Side-chain replacements in an antibody Fv directed at ZNRF1

An arginine flanked by lysines marks the site examined here on the E3 ubiquitin-protein ligase ZNRF1 from Strongyloidea. The binder is an antibody Fv. All structures and effects described below are predictions from a model, and none has been checked by experiment.

Target sequence: MENSHNWGAEDMTCPICHKTVPSDEADVHLVMCLTRPKITYNDDVLTEDKGECSICLEEMLTGAVIARLPCLCIYHKQCIDDWFKRKNCCPEHPGDD

Starting design: VH: EVQLQQSGPELVKPGASVKISCKASGYNILESDMHWVKQSHGKSLEWVGYTFGATGETGYNQKFKSKATLTLDNSSRTAYMELRSLTSEDSAVYYCVREDEIGPISRIGYWGQGTTLTVSS VL: DIKMTQSPSSMYASLGERVTITCKASQGIYNRVSWFQQKPGKSPKTLIYRASNLMDGVPSRFSGSGSGQDYSLTISSLEYEDMGIYYCLQDMNGRWTFGAGTKLELK

Predicted complex (target, then binder):
């Protein structure tokens, strides 16, 4: 049963990649997660408005310095740089795309 | 619910060291940062630094870099702040503060009850 | 370090009055601001995180707004229990700085 480990709410959200893992597997997962290559992104400066940055909830307006992740999500560069100080995942696609 | 229980008040002499504890319950301490804040008489608040639970990494306000040492004991789910070479200027209430995370957004945060430090001769 | 200039330093207001407290950051902080209330002899209580989001259990008369460098905390209709000191905090780059506080007193 995939979710039998959830009895008693012993799951932990990985502080690096945001995957939910059983607490008794957390130490092993964390070691493996910290050794993964960091996600890289492309910088850009917007020439048109692109909607809301999901990290700060402000709109990404023309002239903003942004980052484009491999999964094609975009964020304010300052927001994603701050995120990547502790995380190694897309804020909207933890552990996936 | 997240709860932070700090060690009790301390009365110490100048030149001594003190170690204040902050025990966490209701979450895995590996999940986020634990921060420390000094509140002096007269209401001013100053950030001391943090310990990141997952790695033990610390960051300090430069003002406190020679004064404080921040550590974490994962087995006891307790964060520690050691203050050394104490003077009367270190007399304050010290708080531990935990961030909570909702998706990509951190909430600051949950505050411990405070630990009063009095340094007097 | 990012300086947070909070105003006013103190104010008097009547029950039912709309109260607004402001913080100005020395640079843009991308909504990375929180607002805290502290009553005498008590630990701080967070009211607002990320500029505009209420913490659980905080009455809806509290709201936060702003963008860029300029942020505000508003109490739409002041109640007696709202007396205390209010602070803003910015957390850009994982490094915190605080406003000097606003003491809110009943008129």
């Amino acid at each position: 049963m995939e979710n039998s480990h959830n009895w008693g709410a012993e799951d932990m959200t990985c502080p690096i990649c945001h995957k939910t893992v059983p607490s008794d597997e957390a130490d092993v997962h964390l070691v493996m997660c910290l050794t993964r290559p960091k996600i890289t992104y492309n910088d850009d400066v917007l020439t048109e408005d692109k909607g809301e940055c999901s990290i700060c909830l402000e709109e990404m307006l023309t002239g903003a310095v942004i980052a484009r992740l491999p999964c094609l999500c975009i964020y304010h560069k300052q927001c994603i740089d701050d995120w990547f100080k502790r995380k190694n995942c897309c804020p909207e696609h933890p552990g996936d795309d | 619910e997240v709860q932070l229980q700090q060690s009790g008040p301390e009365l110490v002499k100048p030149g001594a060291s003190v170690k204040i504890s902050c025990k966490a319950s209701g979450y895995n301490i590996l999940e986020s940062d634990m921060h420390w804040v000094k509140q002096s008489h007269g209401k001013s608040l100053e950030w001391v630094g943090y310990t990141f639970g997952a790695t033990g990494e610390t960051g300090y306000n430069q003002k406190f870099k020679s004064k404080a040492t921040l550590t974490l004991d994962n087995s006891s789910r307790t964060a520690y702040m050691e203050l050394r070479s104490l003077t009367s200027e270190d007399s304050a209430v010290y708080y531990c503060v935990r961030e909570d995370e909702i998706g990509p957004i951190s909430r600051i945060g949950y505050w411990g009850q405070g630990t009063t430090l009095t340094v007097s001769s | 370090d990012i300086k947070m200039t909070q105003s006013p330093s103190s104010m008097y207001a009547s029950l039912g009055e709309r109260v607004t407290i402001t913080c100005k950051a020395s640079q843009g902080i991308y909504n990375r601001v929180s607002w805290f209330q502290q009553k005498p002899g008590k630990s701080p209580k967070t009211l607002i995180y990320r500029a505009s989001n209420l913490m659980d259990g905080v009455p809806s008369r509290f709201s936060g707004s702003g963008s860029g460098q300029d942020y505000s905390l508003t109490i739409s209709s002041l109640e007696y229990e709202d007396m205390g000191i209010y602070y803003c905090l910015q957390d850009m780059n994982g490094r915190w700085t605080f406003g000097a506080g606003t003491k809110l007193e009943l008129k």

Binder residues carry the prefix H: (heavy chain) or L: (light chain), and target residues carry none. Numbering is sequential along each chain and follows no antibody scheme. In the starting design, which is the first lead, the arginine, Arg86, forms a salt bridge with H:Asp33 and lies against H:Tyr50 and H:Phe52. Nearby, H:Glu101 pairs with Lys87 and L:Arg32 with Asp82.

Trial 1. With H:Phe52→Leu and L:Gly94→Leu, predicted affinity rises, and the variant becomes the current lead. H:Leu52 gives up the ring's packing against Pro15, Ile16 and Arg86. L:Leu94 rests on Lys85 and Arg86, whereas glycine only grazes Asp82. Covering the aliphatic stems of these basic residues may outweigh the lost ring, although the replacements are not tested separately.

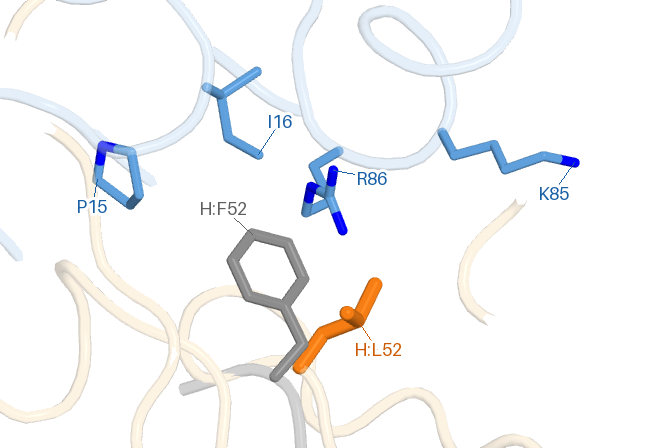
H:Phe52→Leu near Pro15, Ile16, Lys85 and Arg86, with the old side chain gray, the new one orange and target residues blue. The close-ups each come from a single predicted structure, whose polar contacts are dashed; a bond that most other predictions lack is treated as absent in the text.

Trial 2. The combination H:Ile105→Arg, H:Ser106→Thr and L:Trp96→Phe ranks higher and is carried forward. H:Ile105 hardly reaches Leu57, but the longer arginine lies along Ile55 and Leu57 and hydrogen-bonds to the Ser54 backbone. This is the most visible gain, since H:Thr106 only brushes Arg86 and neither aromatic residue at L:96 keeps contact with the target.

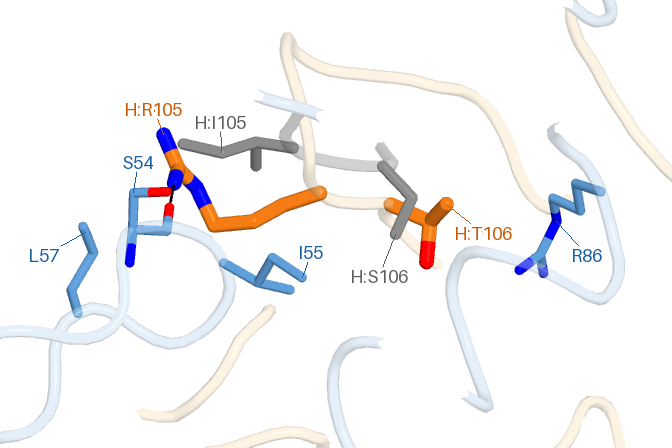
H:Ile105→Arg and H:Ser106→Thr with Ser54, Ile55, Leu57 and Arg86.

Trial 3. After H:Leu30→Ile, H:Glu99→Gln and L:Arg50→Ile, the modelled interaction gets stronger, and all three are kept. H:Ile30 meets Met12, while neighbouring H:Glu31 gains contact with Met12 and a hydrogen bond to the Thr13 backbone. H:Gln99 exchanges a salt bridge to Arg86 for packing and a backbone hydrogen bond. L:Ile50 trades a hydrogen bond to the Ile55 backbone for nonpolar contact with Cys56 and Leu57.

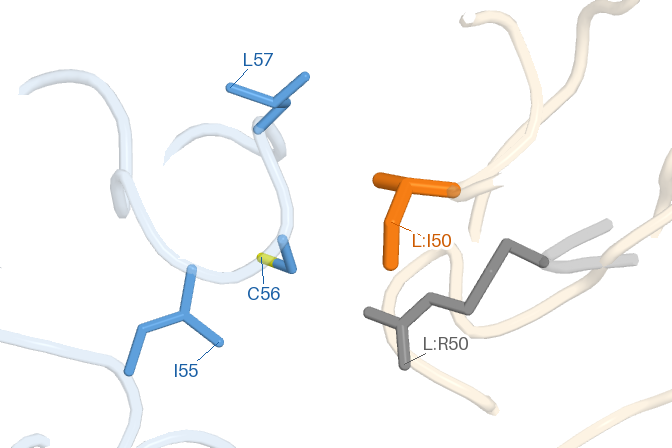
L:Arg50→Ile beside Ile55, Cys56 and Leu57.

Trial 4. The predicted effect of H:Asn28→Tyr with L:Arg32→Lys is negative, so the current lead stands. Lysine preserves the salt bridge to Asp82. The tyrosine, however, makes no lasting contact, and H:Ile30 and H:Glu31 also let go of Met12. Disengagement of this first heavy-chain loop is a plausible cause.

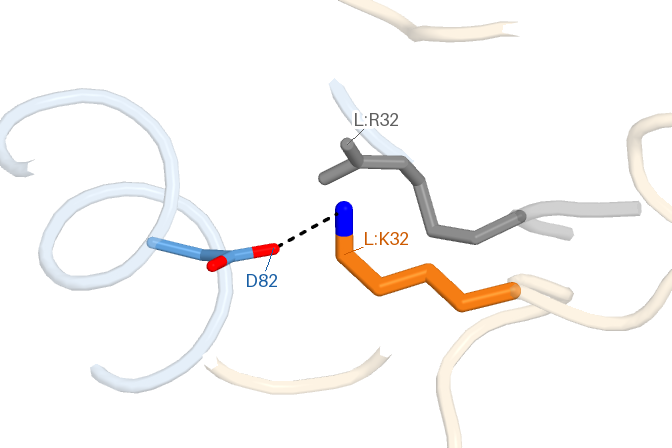
L:Arg32→Lys beside Asp82.

Trial 5. With H:Gln99→Glu, H:Glu101→Asp and L:Leu94→Gly, predicted affinity falls sharply, and the set is dropped. H:Glu101 hydrogen-bonds to His18, lies against Trp83 and forms salt bridges with Arg86 and Lys87; the shorter aspartate retains only the Lys87 bridge. H:Glu99 and L:Gly94 scarcely reach Arg86, so every replacement thins the contact around the basic stretch.

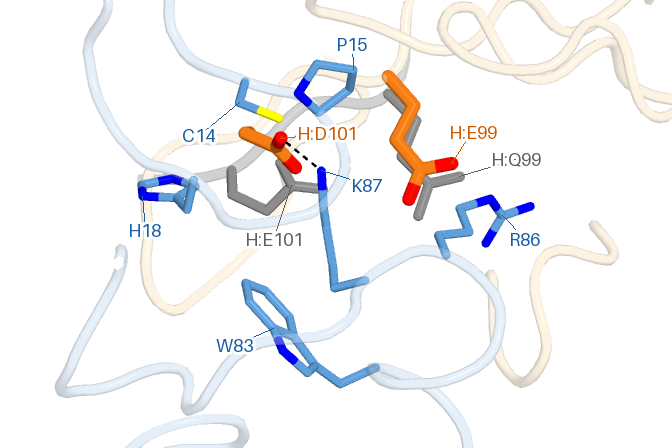
H:Glu101→Asp and H:Gln99→Glu with His18, Trp83, Arg86 and Lys87.

Trial 6. A variant carrying H:Ile102→Val and H:Arg105→Leu is more likely to bind, by the model, and takes over as the current lead. Neither residue at H:102 steadily touches the target. H:Leu105 stays on Leu57 but loses the arginine's contacts with Ser54 and Ile55. The contacts do not explain the gain, though an uncharged side chain may be easier to bury here.

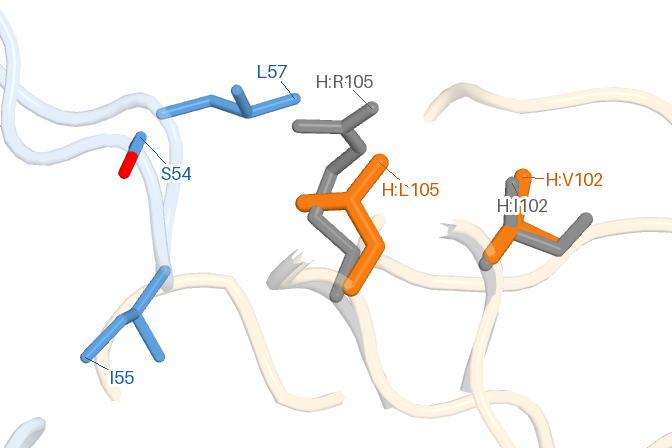
H:Arg105→Leu and H:Ile102→Val with Ser54, Ile55 and Leu57.

Trial 7. The pair H:Ala54→Pro and H:Glu101→Leu ranks lower and is not kept. Proline touches Pro15 and Ile16 as alanine does. H:Leu101 still meets Trp83 and Lys87 but cannot supply the glutamate's hydrogen bond or salt bridges, which suggests that packing alone is insufficient there. H:Ile30 and H:Glu31 also leave Met12.

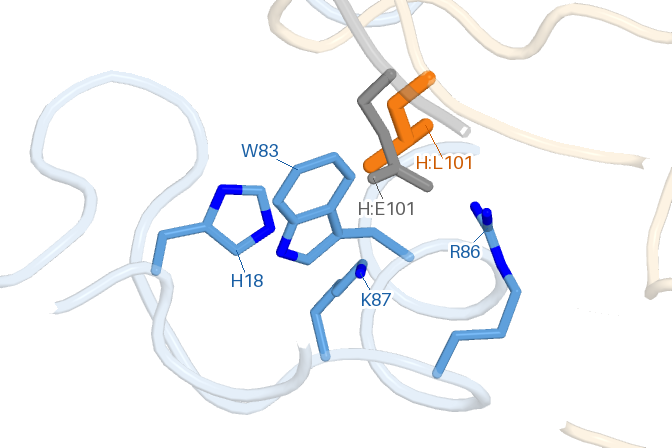
H:Glu101→Leu among His18, Trp83, Arg86 and Lys87.

Trial 8. With H:Ala54→Leu and L:Leu94→Val, the modelled interaction gets weaker, and neither is adopted. Valine maintains contact with Lys85 and Arg86. H:Leu54 shifts from Pro15 towards Leu34, which H:Thr55 no longer touches, and H:Glu101 loses its hydrogen bond to His18. The added bulk at H:54 may displace its surroundings.

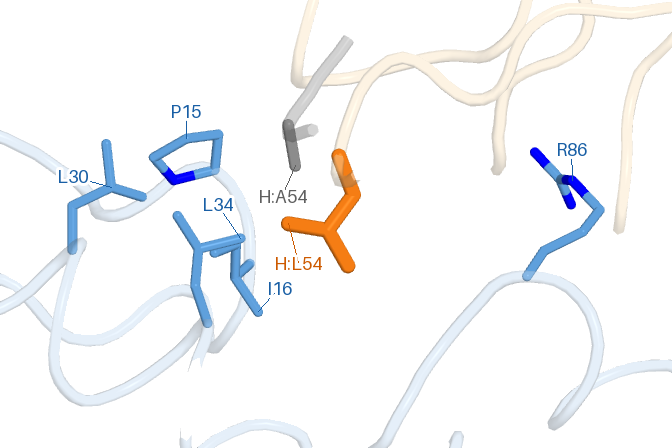
H:Ala54→Leu near Pro15, Ile16, Leu30 and Leu34.

Trial 9. H:Asp33→Met and H:Ala54→Tyr together have a negative predicted effect and are set aside. Methionine lies against Arg86 but offers no charge to pair with it, and the positive L:Arg32 now sits close to that arginine. H:Tyr54 leaves Pro15 and Ile16 for Leu34, and H:Thr55 again loses its contact there.

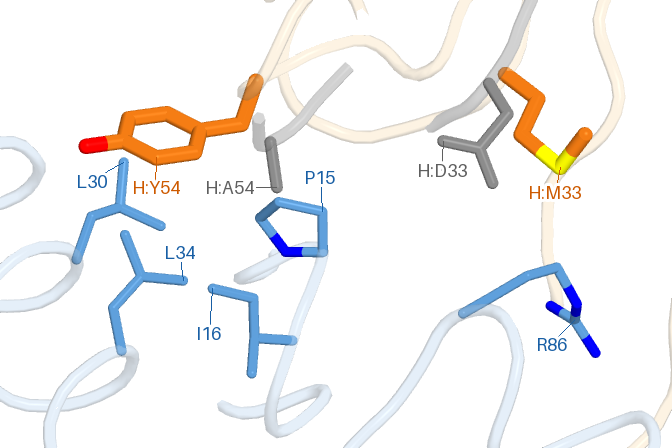
H:Ala54→Tyr and H:Asp33→Met with Pro15, Ile16, Leu34 and Arg86.

Trial 10. The variant with H:Glu101→Gln, L:Asp91→Gly and L:Leu94→Ala ranks far lower than the current lead. Glutamine matches glutamate in size but lacks its charge, and it only skims Trp83 and Lys87. L:Ala94 falls short of Lys85 and Arg86, and L:Gly91 loses a marginal contact with Asp82. Removing acidic groups and nonpolar cover together probably leaves the basic stretch poorly matched.

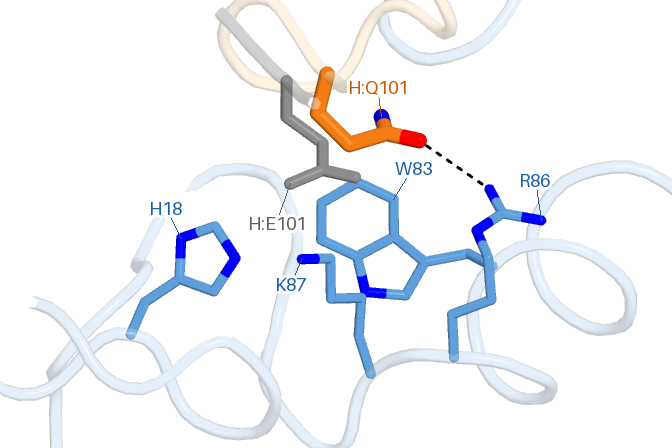
H:Glu101→Gln among His18, Trp83, Arg86 and Lys87.

Trial 11. H:Asp33→Trp, L:Asn31→His and L:Met92→His make the Fv much less likely to bind, by the model, and are discarded. The variant cannot be placed reliably on the target, so its contacts are unknown. In the current lead, H:Asp33 pairs with Arg86, L:Asn31 hydrogen-bonds to the Cys56 backbone and L:Met92 touches Gln78. Rings may fit poorly at any of these positions.

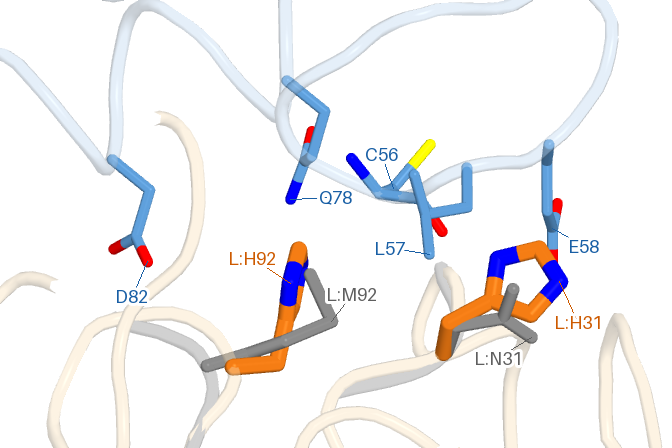
L:Asn31→His and L:Met92→His near Cys56, Glu58 and Gln78, with the variant overlaid on the current lead's pose.

Trial 12. On introducing H:Thr55→Ile, H:Glu101→Phe and L:Asn93→Gln, predicted affinity falls, and the current lead is unchanged. H:Ile55 still meets Leu34, and L:Gln93 adds contact with Lys85. The phenylalanine lies against His18, Trp83, Arg86 and Lys87 without the glutamate's polar bonds. As in trial 7, nonpolar contact appears to be a poor substitute.

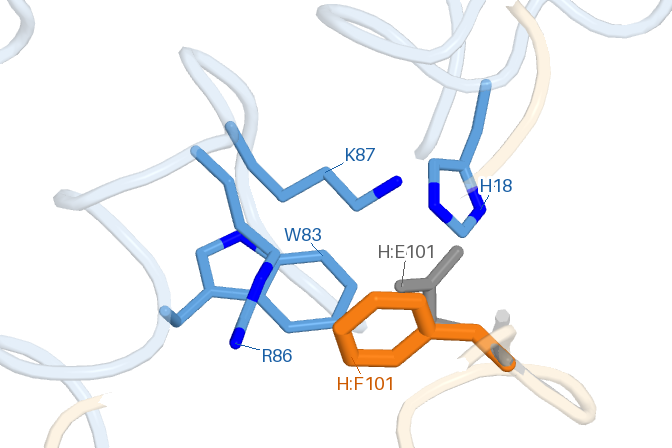
H:Glu101→Phe among His18, Trp83, Arg86 and Lys87.

Trial 13. The set H:Asp33→Ser, L:Asn93→His and L:Leu94→Tyr ranks lower and is not carried forward. Serine reduces the Arg86 salt bridge to a hydrogen bond, and L:Tyr94 rests on Asp82 and Lys85, away from Arg86. The first heavy-chain loop also releases Met12. New contacts, including a hydrogen bond from L:His93 to Gln78, apparently do not compensate.

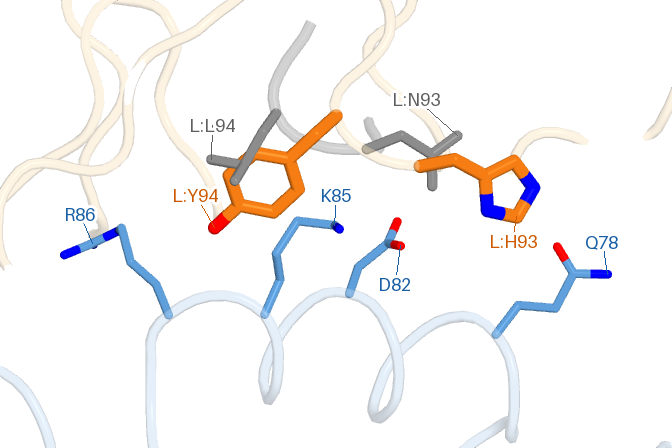
L:Leu94→Tyr and L:Asn93→His with Gln78, Asp82, Lys85 and Arg86.

Trial 14. With H:Gln99→Glu, H:Leu105→Arg and L:Leu94→Gly, the modelled interaction gets much weaker, and the current lead stays. H:Glu99 forms a salt bridge with Arg86, but H:Glu101 loses its own. H:Arg105 recovers contact with Ser54 and Ile55, while L:Gly94 uncovers Lys85 and Arg86. Trial 5 shares the replacements at H:99 and L:94, which casts suspicion on that pair without separating them.

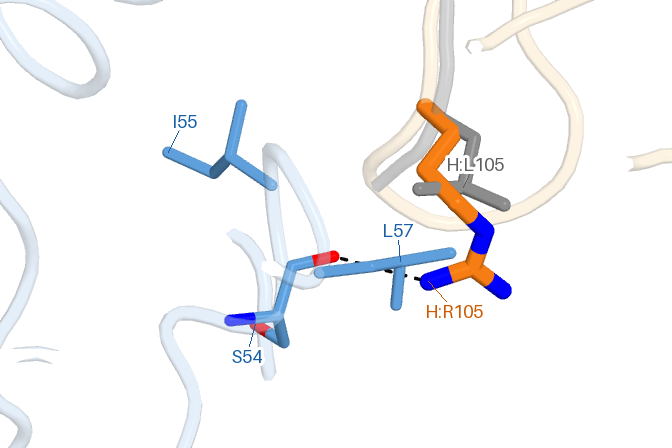
H:Leu105→Arg beside Ser54, Ile55 and Leu57.

Trial 15. For H:Ala54→Pro, H:Glu101→Gln and L:Tyr30→Asp, the predicted effect is strongly negative, and none is retained. The model finds no dependable arrangement of the complex, so only the old contacts offer clues. The variant lacks both the charge at H:101 and the L:Tyr30 ring, which in the current lead spans Cys56, His76, Gln78 and Cys79.

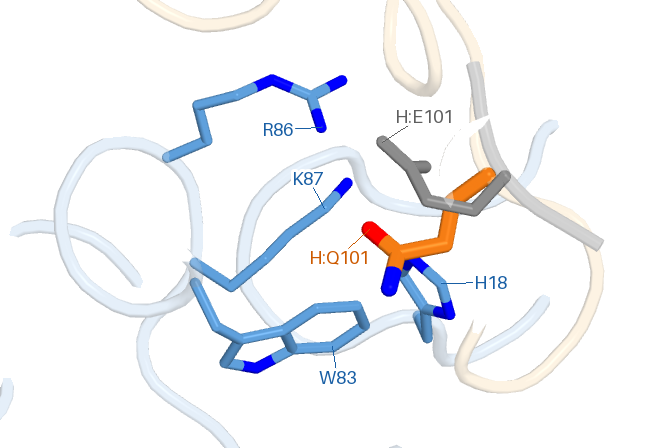
H:Glu101→Gln near His18, Trp83, Arg86 and Lys87, with the variant superimposed on the current lead's pose.

Trial 16. A variant with H:Pro104→Ile, L:Asn31→Ser and L:Asn93→Tyr is less likely to bind, by the model, and is dropped. H:Ile104 adds contact with Trp83, L:Ser31 hydrogen-bonds to Glu58 instead of Cys56, and L:Tyr93 reaches Gln78 and Lys85. However, H:Glu101 loses its His18 hydrogen bond and its packing against Trp83. The rigid proline may help hold the loop so that this glutamate is well placed.

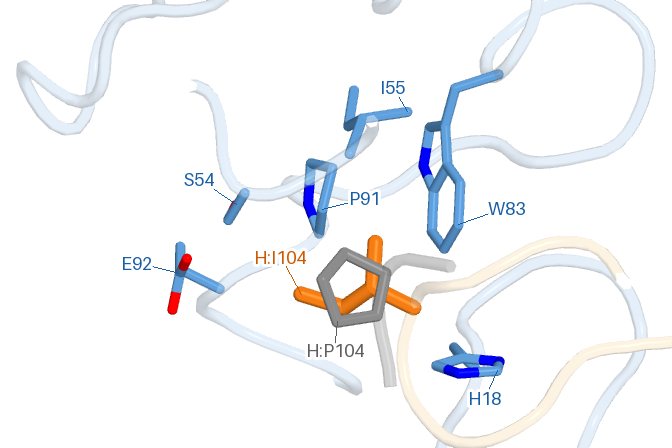
H:Pro104→Ile with Ser54, Ile55, Trp83 and Pro91.

Trial 17. With H:Glu31→Met and H:Asp100→Trp, predicted affinity falls steeply, and both are rejected. Neither new side chain holds on to the target, so the glutamate's contacts with Met12 and Thr13 disappear. Arg86 also loses its salt bridge with H:Asp33 and its hydrogen bond with the H:Gln99 backbone. H:Asp100 itself only grazes Arg86, so any contribution it makes may be through loop shape or local charge.

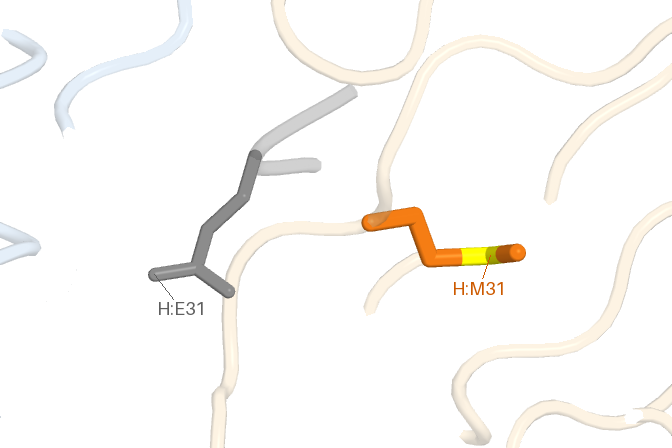
H:Glu31→Met, with the old binder overlaid on the new pose and no target residue near enough to draw.

The best design overall is the one from trial 6, which accumulates the replacements of trials 1, 2, 3 and 6. It ranks far higher than the start, and its interface is predicted with confidence.

Final design: VH: EVQLQQSGPELVKPGASVKISCKASGYNIIESDMHWVKQSHGKSLEWVGYTLGATGETGYNQKFKSKATLTLDNSSRTAYMELRSLTSEDSAVYYCVRQDEVGPLTRIGYWGQGTTLTVSS VL: DIKMTQSPSSMYASLGERVTITCKASQGIYNRVSWFQQKPGKSPKTLIYIASNLMDGVPSRFSGSGSGQDYSLTISSLEYEDMGIYYCLQDMNLRFTFGAGTKLELK

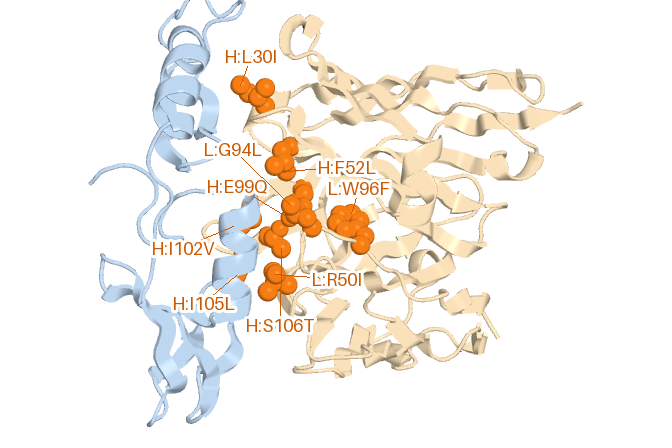
The whole final complex, with the target pale blue, the binder pale orange and side chains that differ from the start as orange spheres.

The predictions favor a binder that meets the basic stretch from Lys85 to Lys87 with both negative charge and nonpolar cover. Aspartate at H:33 pairs with Arg86, and glutamate at H:101 has the reach and charge to engage His18, Arg86 and Lys87. Leucine at L:94 covers Lys85 and Arg86, and neutral glutamine at H:99 appears preferable to a further acid. Because every trial combines replacements, these preferences for individual positions remain inferences.

Around this core, the model favors aliphatic residues at H:105 and L:50 against Leu57, a small alanine at H:54 against Pro15 and Ile16, and proline at H:104. The best design also keeps an aromatic ring at L:30, a positive charge at L:32 opposite Asp82, and H:Asn28, H:Ile30 and H:Glu31 against Met12. The changes to avoid, as predicted, are removing the acid at H:33, shortening or neutralizing H:Glu101, shrinking L:Leu94, and adding bulk at H:28, H:54 or H:100. Extra contacts elsewhere do not appear to repay a looser fit around Arg86.